Researcher: A binder at this site has to cover exposed strands and loops where nonpolar side chains and cysteines lie among polar and acidic groups. The target is a CGCGG family rSAM-modified RiPP protein from an unclassified Natrinema, possibly one domain of it.

Target sequence: MTQDVSGVEPVTRSQHDASWSANLEGPEHAADRDLLLEQAKDAIDATADGFHVNLVTHGDHGHPETYLWDELEAAFDGIRLEYVDRCGCGGHVTRVHVGGE

Starting minibinder, 79 residues: NLYKLKMKKRIDKFIKKLRKEMVPANVDMFEYHAEKLYKKWEKGEISDKEFKEKVLKDFRIMPYEEKELAKELIKILKQ

This is the structural model for those sequences.
């Protein structure tokens, strides 16, 4: 099923065979936490084993450990989460290490 | 403000260089942050110091920390 949320771009259009950053800090993410959660999972799905993805989440939802991390751990086996920092724009950066290193 | 415009053009040139060396998504993320910060700076909502510190911080968050590229950005921001 192709994700198409009323003019909202997907978080990525490609599989990533390198570590990368996913933009979850747009106004659409601020307005819709379910979209943010869905796209966080999409970003992890698009990340090859042995690499990580930085999930840059909108600051309006507060620290991602309060609403995001349990959902990700429930959805994926073999990931490791760490908090990196706040970005200069006010968001939060969660680094998700994918797969069996 | 001519100073801010010149700084914007230098950062845009740096981003163009990044696109030749880094994963596109990471460059897109940095560009997104830089644009948001520039708009705030242009409006006077953040100081010169705050703009430069936040732009550098957003660069360093990216998965690929390249010491030479960070040095180039620091030189740009000090001009």
């Amino acid at each position: 099923m192709t994700q198409d949320v009323s003019g909202v771009e997907p978080v990525t259009r490609s599989q990533h065979d390198a570590s990368w950053s996913a933009n979850l800090e747009g106004p659409e993410h601020a307005a819709d936490r379910d979209l943010l959660l869905e796209q966080a999972k999409d970003a992890i799905d698009a990340t090859a084993d042995g690499f990580h993805v930085n999930l840059v989440t909108h600051g309006d939802h507060g620290h991602p450990e309060t609403y995001l991390w349990d959902e990700l751990e429930a959805a994926f086996d073999g990931i490791r989460l760490e908090y990196v920092d706040r970005c200069g724009c006010g968001g939060h950066v969660t680094r998700v290490h994918v797969g069996g290193e | 403000n001519l100073y801010k415009l010149k700084m914007k053009k230098r950062i845009d040139k740096f981003i163009k260089k990044l696109r030749k060396e880094m994963v596109p998504a990471n460059v897109d993320m940095f560009e997104y942050h830089a644009e948001k910060l520039y708009k705030k700076w242009e409006k006077g909502e953040i100081s010169d110091k705050e703009f430069k510190e936040k732009v550098l911080k957003d660069f360093r968050i990216m998965p690929y920390e390249e010491k030479e590229l960070a040095k180039e950005l620091i030189k740009i921001l000090k001009q």

How do the two meet?

Modeller: Every structure and effect here comes from prediction, with no binding measured. The binder's helix 2 runs from target W20, across S21, N23 and V56, to E25 and C89. Helix 3 follows the target from D85 to G88 and reaches V93. Each candidate is compared with the parent, the best design so far.

Researcher: Take K54L with I61Y, both in helix 3. K54 rests against target G88, and I61 against C87 and V93.

Modeller: Predicted binding is reduced, so the parent stays. The candidate cannot be placed reliably on the target. Tyrosine may be too bulky for the space isoleucine fills, but the two mutations are not separated.

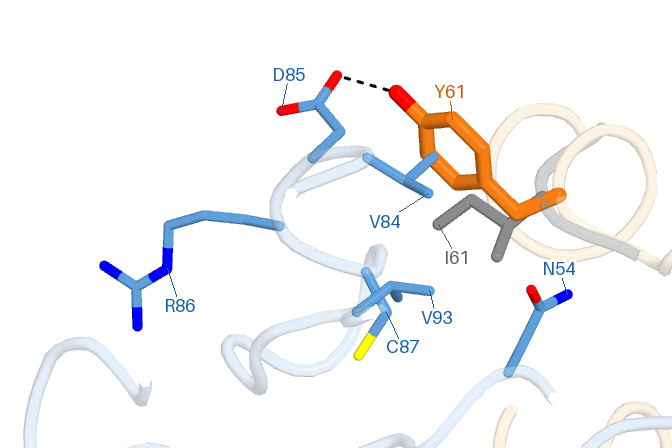
I61Y, with the old side chain in gray, the new one in orange and target residues, including C87 and V93, in blue. Only one of the repeated predictions is pictured each time, with dashes for its possible hydrogen bonds; the text counts only contacts that most of the models share.

Researcher: What about V23E with K57H? The binder's loop residue V23 grazes target A18, S19 and W20. In helix 3, K57 forms a salt bridge with target D85 and a hydrogen bond to the R86 backbone.

Modeller: The pair is predicted to improve binding, and both carry forward. H57 lies against D85 and keeps the backbone bond, while E23 only brushes the target, and binder I61 loses contact with V93. Glutamate may suit an exposed loop better than valine, though either mutation could be responsible.

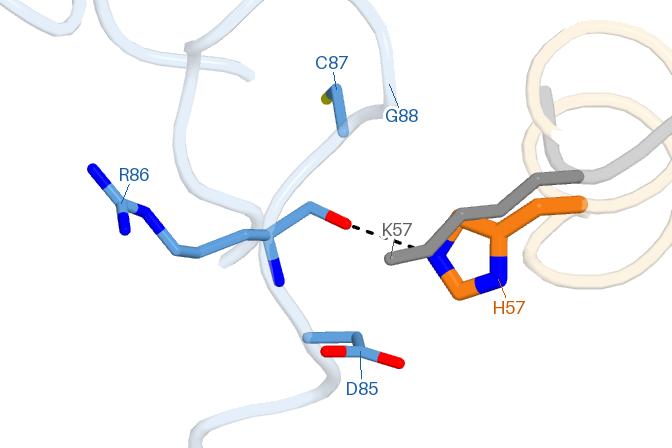
K57H beside target D85, R86, C87 and G88.

Researcher: In helix 2, M29 touches target S21, N23 and V56, while K36 pairs with E25 and touches C89. What do M29Y and K36V do together?

Modeller: They are predicted to be very damaging, and no dependable bound arrangement emerges. A rigid ring may not fit where methionine does, and valine cannot form the salt bridge.

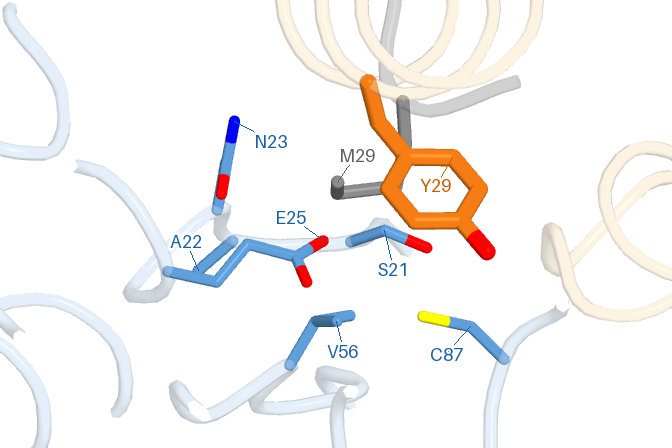
M29Y among target S21, N23, E25 and V56.

Researcher: And M62F? This helix 3 methionine has no consistent contact with the target.

Modeller: The predicted effect is negative, so the parent is retained. Phenylalanine reaches target S21, V56, C87 and V93, a largely nonpolar patch that would seem to suit it. These contacts do not explain the loss.

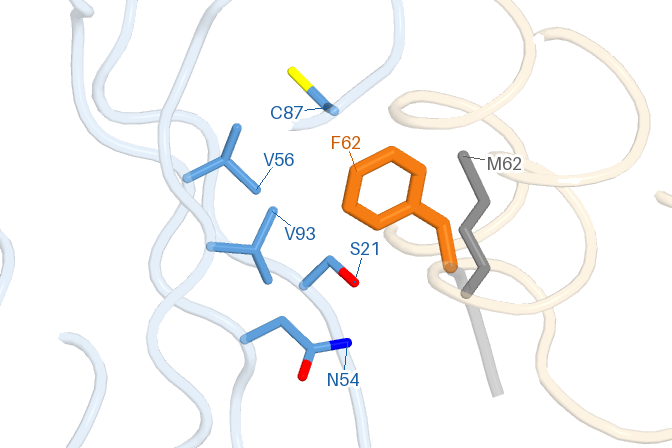
M62F with target S21, V56, C87 and V93.

Researcher: H33, in helix 2, hydrogen-bonds to target E25 and lies against C87 and C89. How does H33Q fare?

Modeller: Predicted binding is improved, and this becomes the parent. Q33 keeps only the C89 contact, while binder H57 gains one with target C87. A flexible, neutral amide may let the helices settle better, although the contacts give no clear reason.

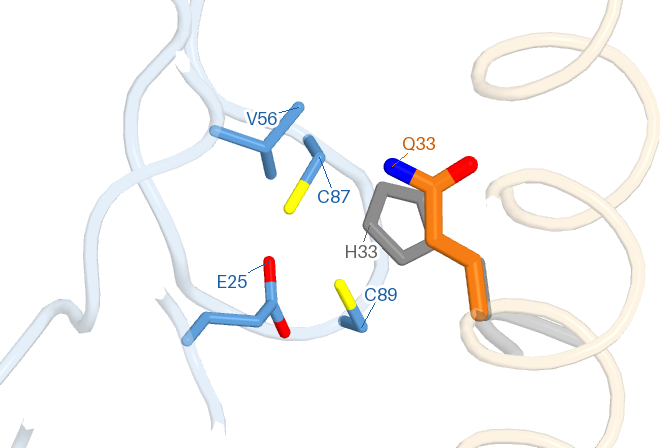
H33Q near target E25, C87 and C89.

Researcher: Suppose we combine Y32M and Q33V. Binder Y32 covers target N23 and E25 and bonds to the E25 backbone, and Q33 touches C89.

Modeller: That is predicted to weaken binding greatly. M32 touches only E25, without the hydrogen bond, and V33 meets C87 and C89. Elsewhere, binder N26 loses a bond to target S21, L37 leaves C89 and H57 leaves C87. This suggests that the whole interface shifts, with neither mutation singled out.

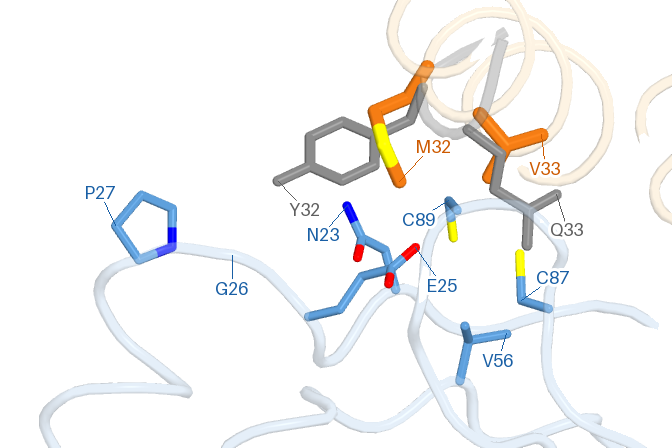
Y32M and Q33V with target N23, E25, C87 and C89.

Researcher: What about M29K alone? In this parent, M29 sits against target S21, N23, E25 and V56.

Modeller: Predicted binding is sharply reduced. Lysine keeps those neighbours and even adds a salt bridge to E25. The likely cost is stripping water from a charged group in a partly nonpolar site, which an ion pair need not repay.

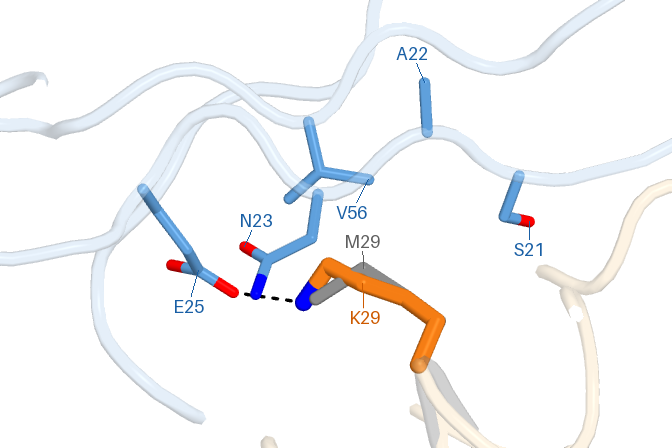
M29K among target S21, N23, E25 and V56.

Researcher: L37, in helix 2, leans on the target's loop at G88 and C89. What happens with L37R?

Modeller: The predicted effect is strongly negative, and the binder's position becomes uncertain. Glycine and cysteine offer a small surface that leucine can cover, but probably give arginine's charge no good partner.

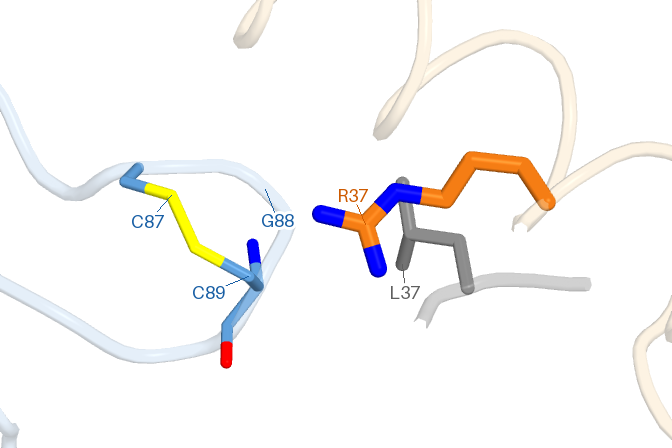
L37R beside target C87, G88 and C89.

Researcher: Consider E23D with K54Q. Binder E23 skims target H16, A18, S19 and W20, and K54 touches G88.

Modeller: This candidate is predicted to impair binding severely. Yet D23 gains a hydrogen bond to H16, and Q54 still touches G88, so the contacts leave the result unexplained. The shorter aspartate might change the shape of the binder's loop.

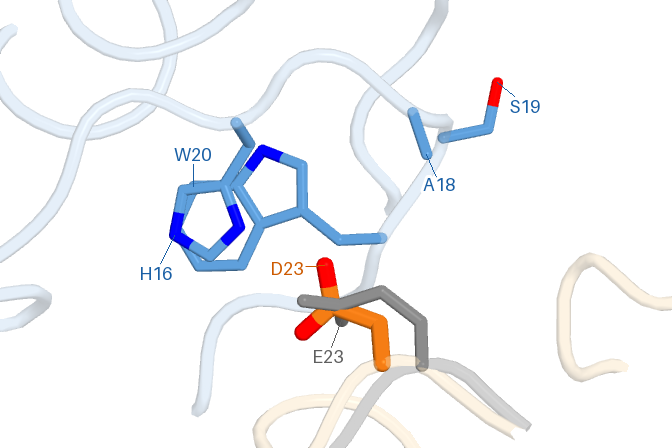
E23D near target H16, A18, S19 and W20.

Researcher: And E23D with A25L? E23 makes those same light contacts, and A25, in helix 2, rests on target W20.

Modeller: Predicted binding is again greatly reduced, this time without a trustworthy placement. Suspicion falls on E23D because both candidates share it, but it never appears alone, and leucine could contribute.

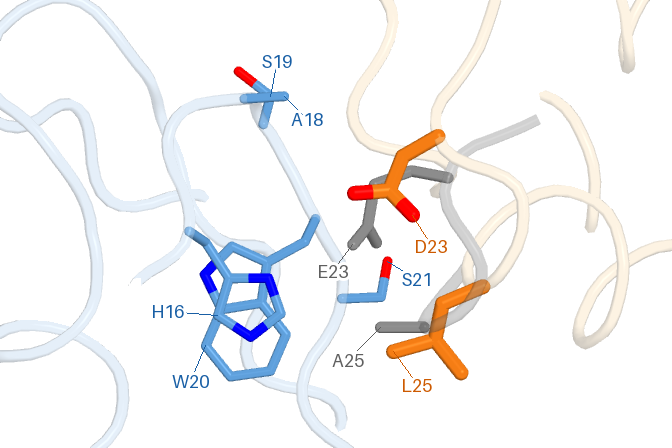
A25L and E23D with target H16, S19, W20 and S21.

Researcher: How about E23A with L37I? E23 lies lightly along target H16 and A18 to W20, while L37 covers G88 and C89.

Modeller: The combination is predicted to weaken binding. A23 makes no lasting contact, and I37 keeps both of leucine's partners. Binder H57 gains a hydrogen bond to target D85, but I61 loses a backbone bond to R95. Either the missing glutamate or isoleucine's branching close to the helix backbone could be the cause.

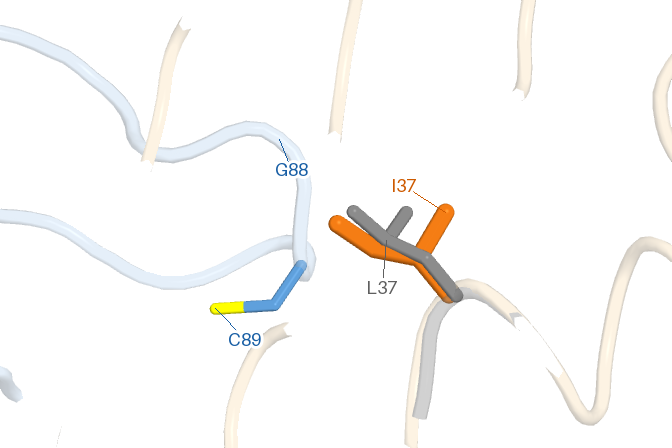
L37I against target G88 and C89.

Researcher: Take Y32Q with K36R. Y32 lies over target N23 and E25 and bonds to the E25 backbone. K36 has its salt bridge to E25 and its contact with C89.

Modeller: Together they are predicted to be highly damaging, and the complex is too uncertain for contacts to be read. Arginine preserves the charge, so I suspect the lost ring, as with Y32M, though neither candidate isolates that position.

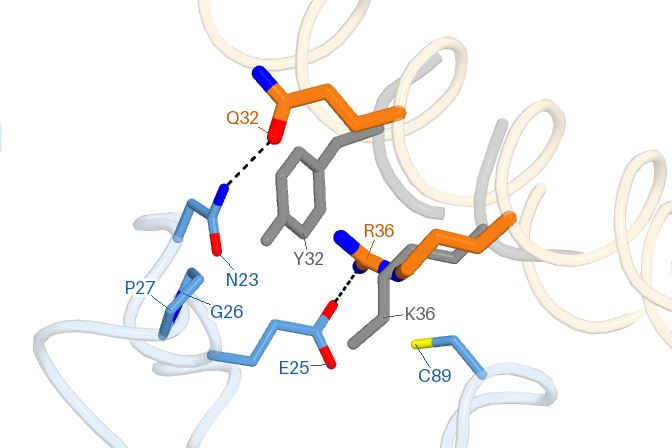
Y32Q and K36R around target N23, E25 and C89.

Researcher: What does M29R do, replacing the methionine next to target S21, N23, E25 and V56?

Modeller: Predicted binding is far weaker, and the binder finds no well-defined position. Taken with M29K, this suggests that the site needs an uncharged side chain despite the nearby E25.

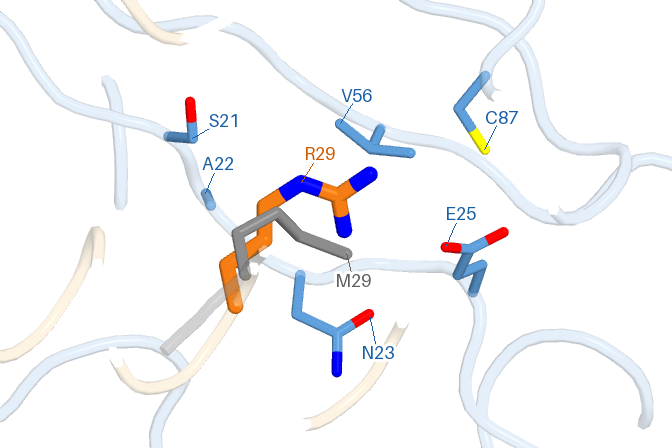
M29R among target S21, N23, E25 and V56.

Researcher: Now pair M62F with P63F. In this parent, M62 makes a backbone hydrogen bond to target R95. P63, in the following loop, touches target S19, W20 and N54 and makes a backbone bond to H52.

Modeller: The pair is predicted to strengthen binding, and both enter the parent. F62 settles on target S21 and V56, while F63 has no persistent contact. Binder E23 now meets W20, and Q33 bonds to E25 and trades C89 for C87. Binder N26 loses a bond to the S19 backbone, and H57 loses C87. Since M62F alone is unfavorable in an earlier parent, removing proline may free the backbone to seat the ring. That earlier parent also lacks H33Q, which could matter.

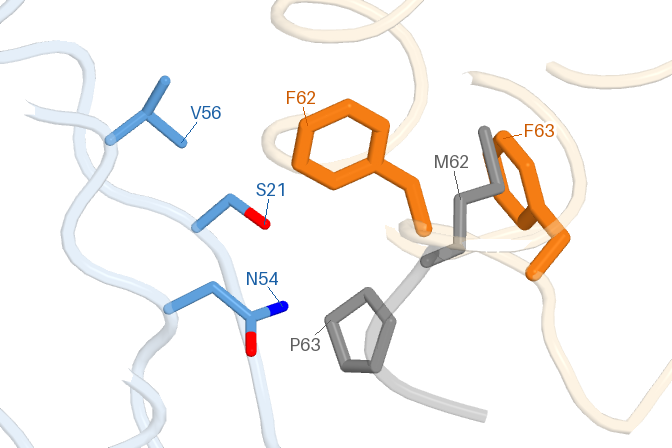
M62F and P63F, with the old binder laid onto the new pose, near target S21, N54 and V56.

Researcher: What about A25Y with K54T? A25 touches target W20, and K54 touches G88.

Modeller: Predicted binding is essentially unchanged, so the parent stays. Y25 reaches target H16 as well as W20, and T54 keeps G88. Binder Q33 gains contact with C89 and a bond to its backbone, while L37 loses it. Both mutated positions seem to allow some variation, unless their effects cancel.

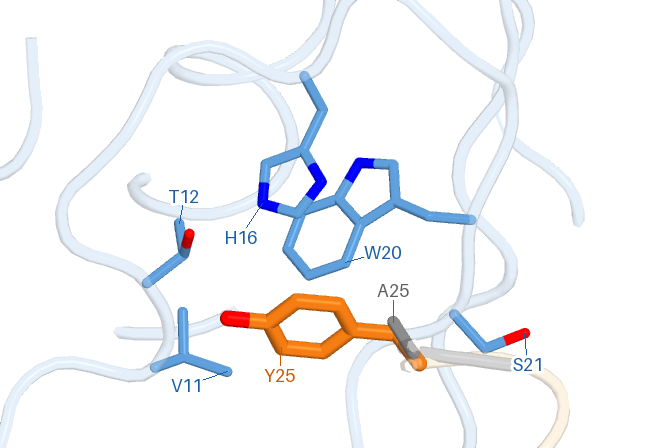
A25Y beside target H16, W20 and S21.

Researcher: N26, in helix 2, rests on target W20 and hydrogen-bonds to both the backbone and side chain of S21. How does N26I fare?

Modeller: It is predicted to impair binding greatly and is not kept. I26 touches S19 and W20 but cannot make those bonds. Binder E23 also loses W20, and D58 loses C87. The asparagine amide probably holds the helix in register with the target strand.

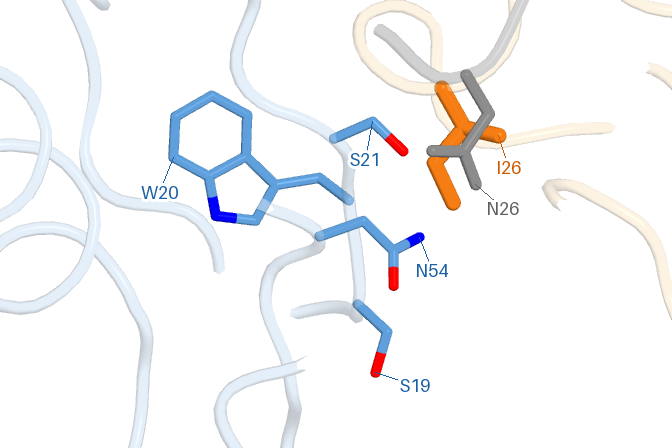
N26I with target S19, W20, S21 and N54.

Researcher: Which design comes out best overall?

Modeller: The one carrying V23E, H33Q, K57H, M62F and P63F. Its predicted binding is much improved over the start, and its interface is modelled with confidence.

Final sequence: NLYKLKMKKRIDKFIKKLRKEMEPANVDMFEYQAEKLYKKWEKGEISDKEFKEKVLHDFRIFFYEEKELAKELIKILKQ

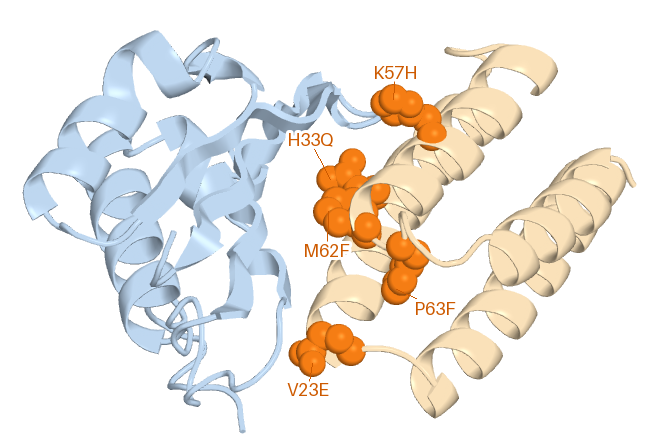
The final complex, with the target in pale blue, the binder in pale orange and side chains that differ from the start as orange spheres.

Researcher: So what does this target want from a binder?

Modeller: On helix 2, the predictions most clearly favor an amide at 26 to bond with target S21, a flexible nonpolar methionine at 29 over S21, N23 and V56, and leucine at 37 against G88 and C89. They prefer glutamine to histidine at 33, near target E25. Paired mutations also point, less firmly, to tyrosine at 32 over N23 and E25.

On helix 3, the favored design places H57 at target D85 and R86, D58 at C87 and G88, and I61 against V84, C87 and V93. Phenylalanine at 62 covers S21 and V56, but is favored only in the candidate that also replaces P63. Glutamate stays at binder position 23, beside target W20, while positions 25 and 54 appear to have some latitude.

The predictions argue against positive charge at 29 or 37, against exchanging the hydrogen bonds at 26 for nonpolar bulk, and more tentatively against aspartate at 23 or tyrosine at 29 or 61.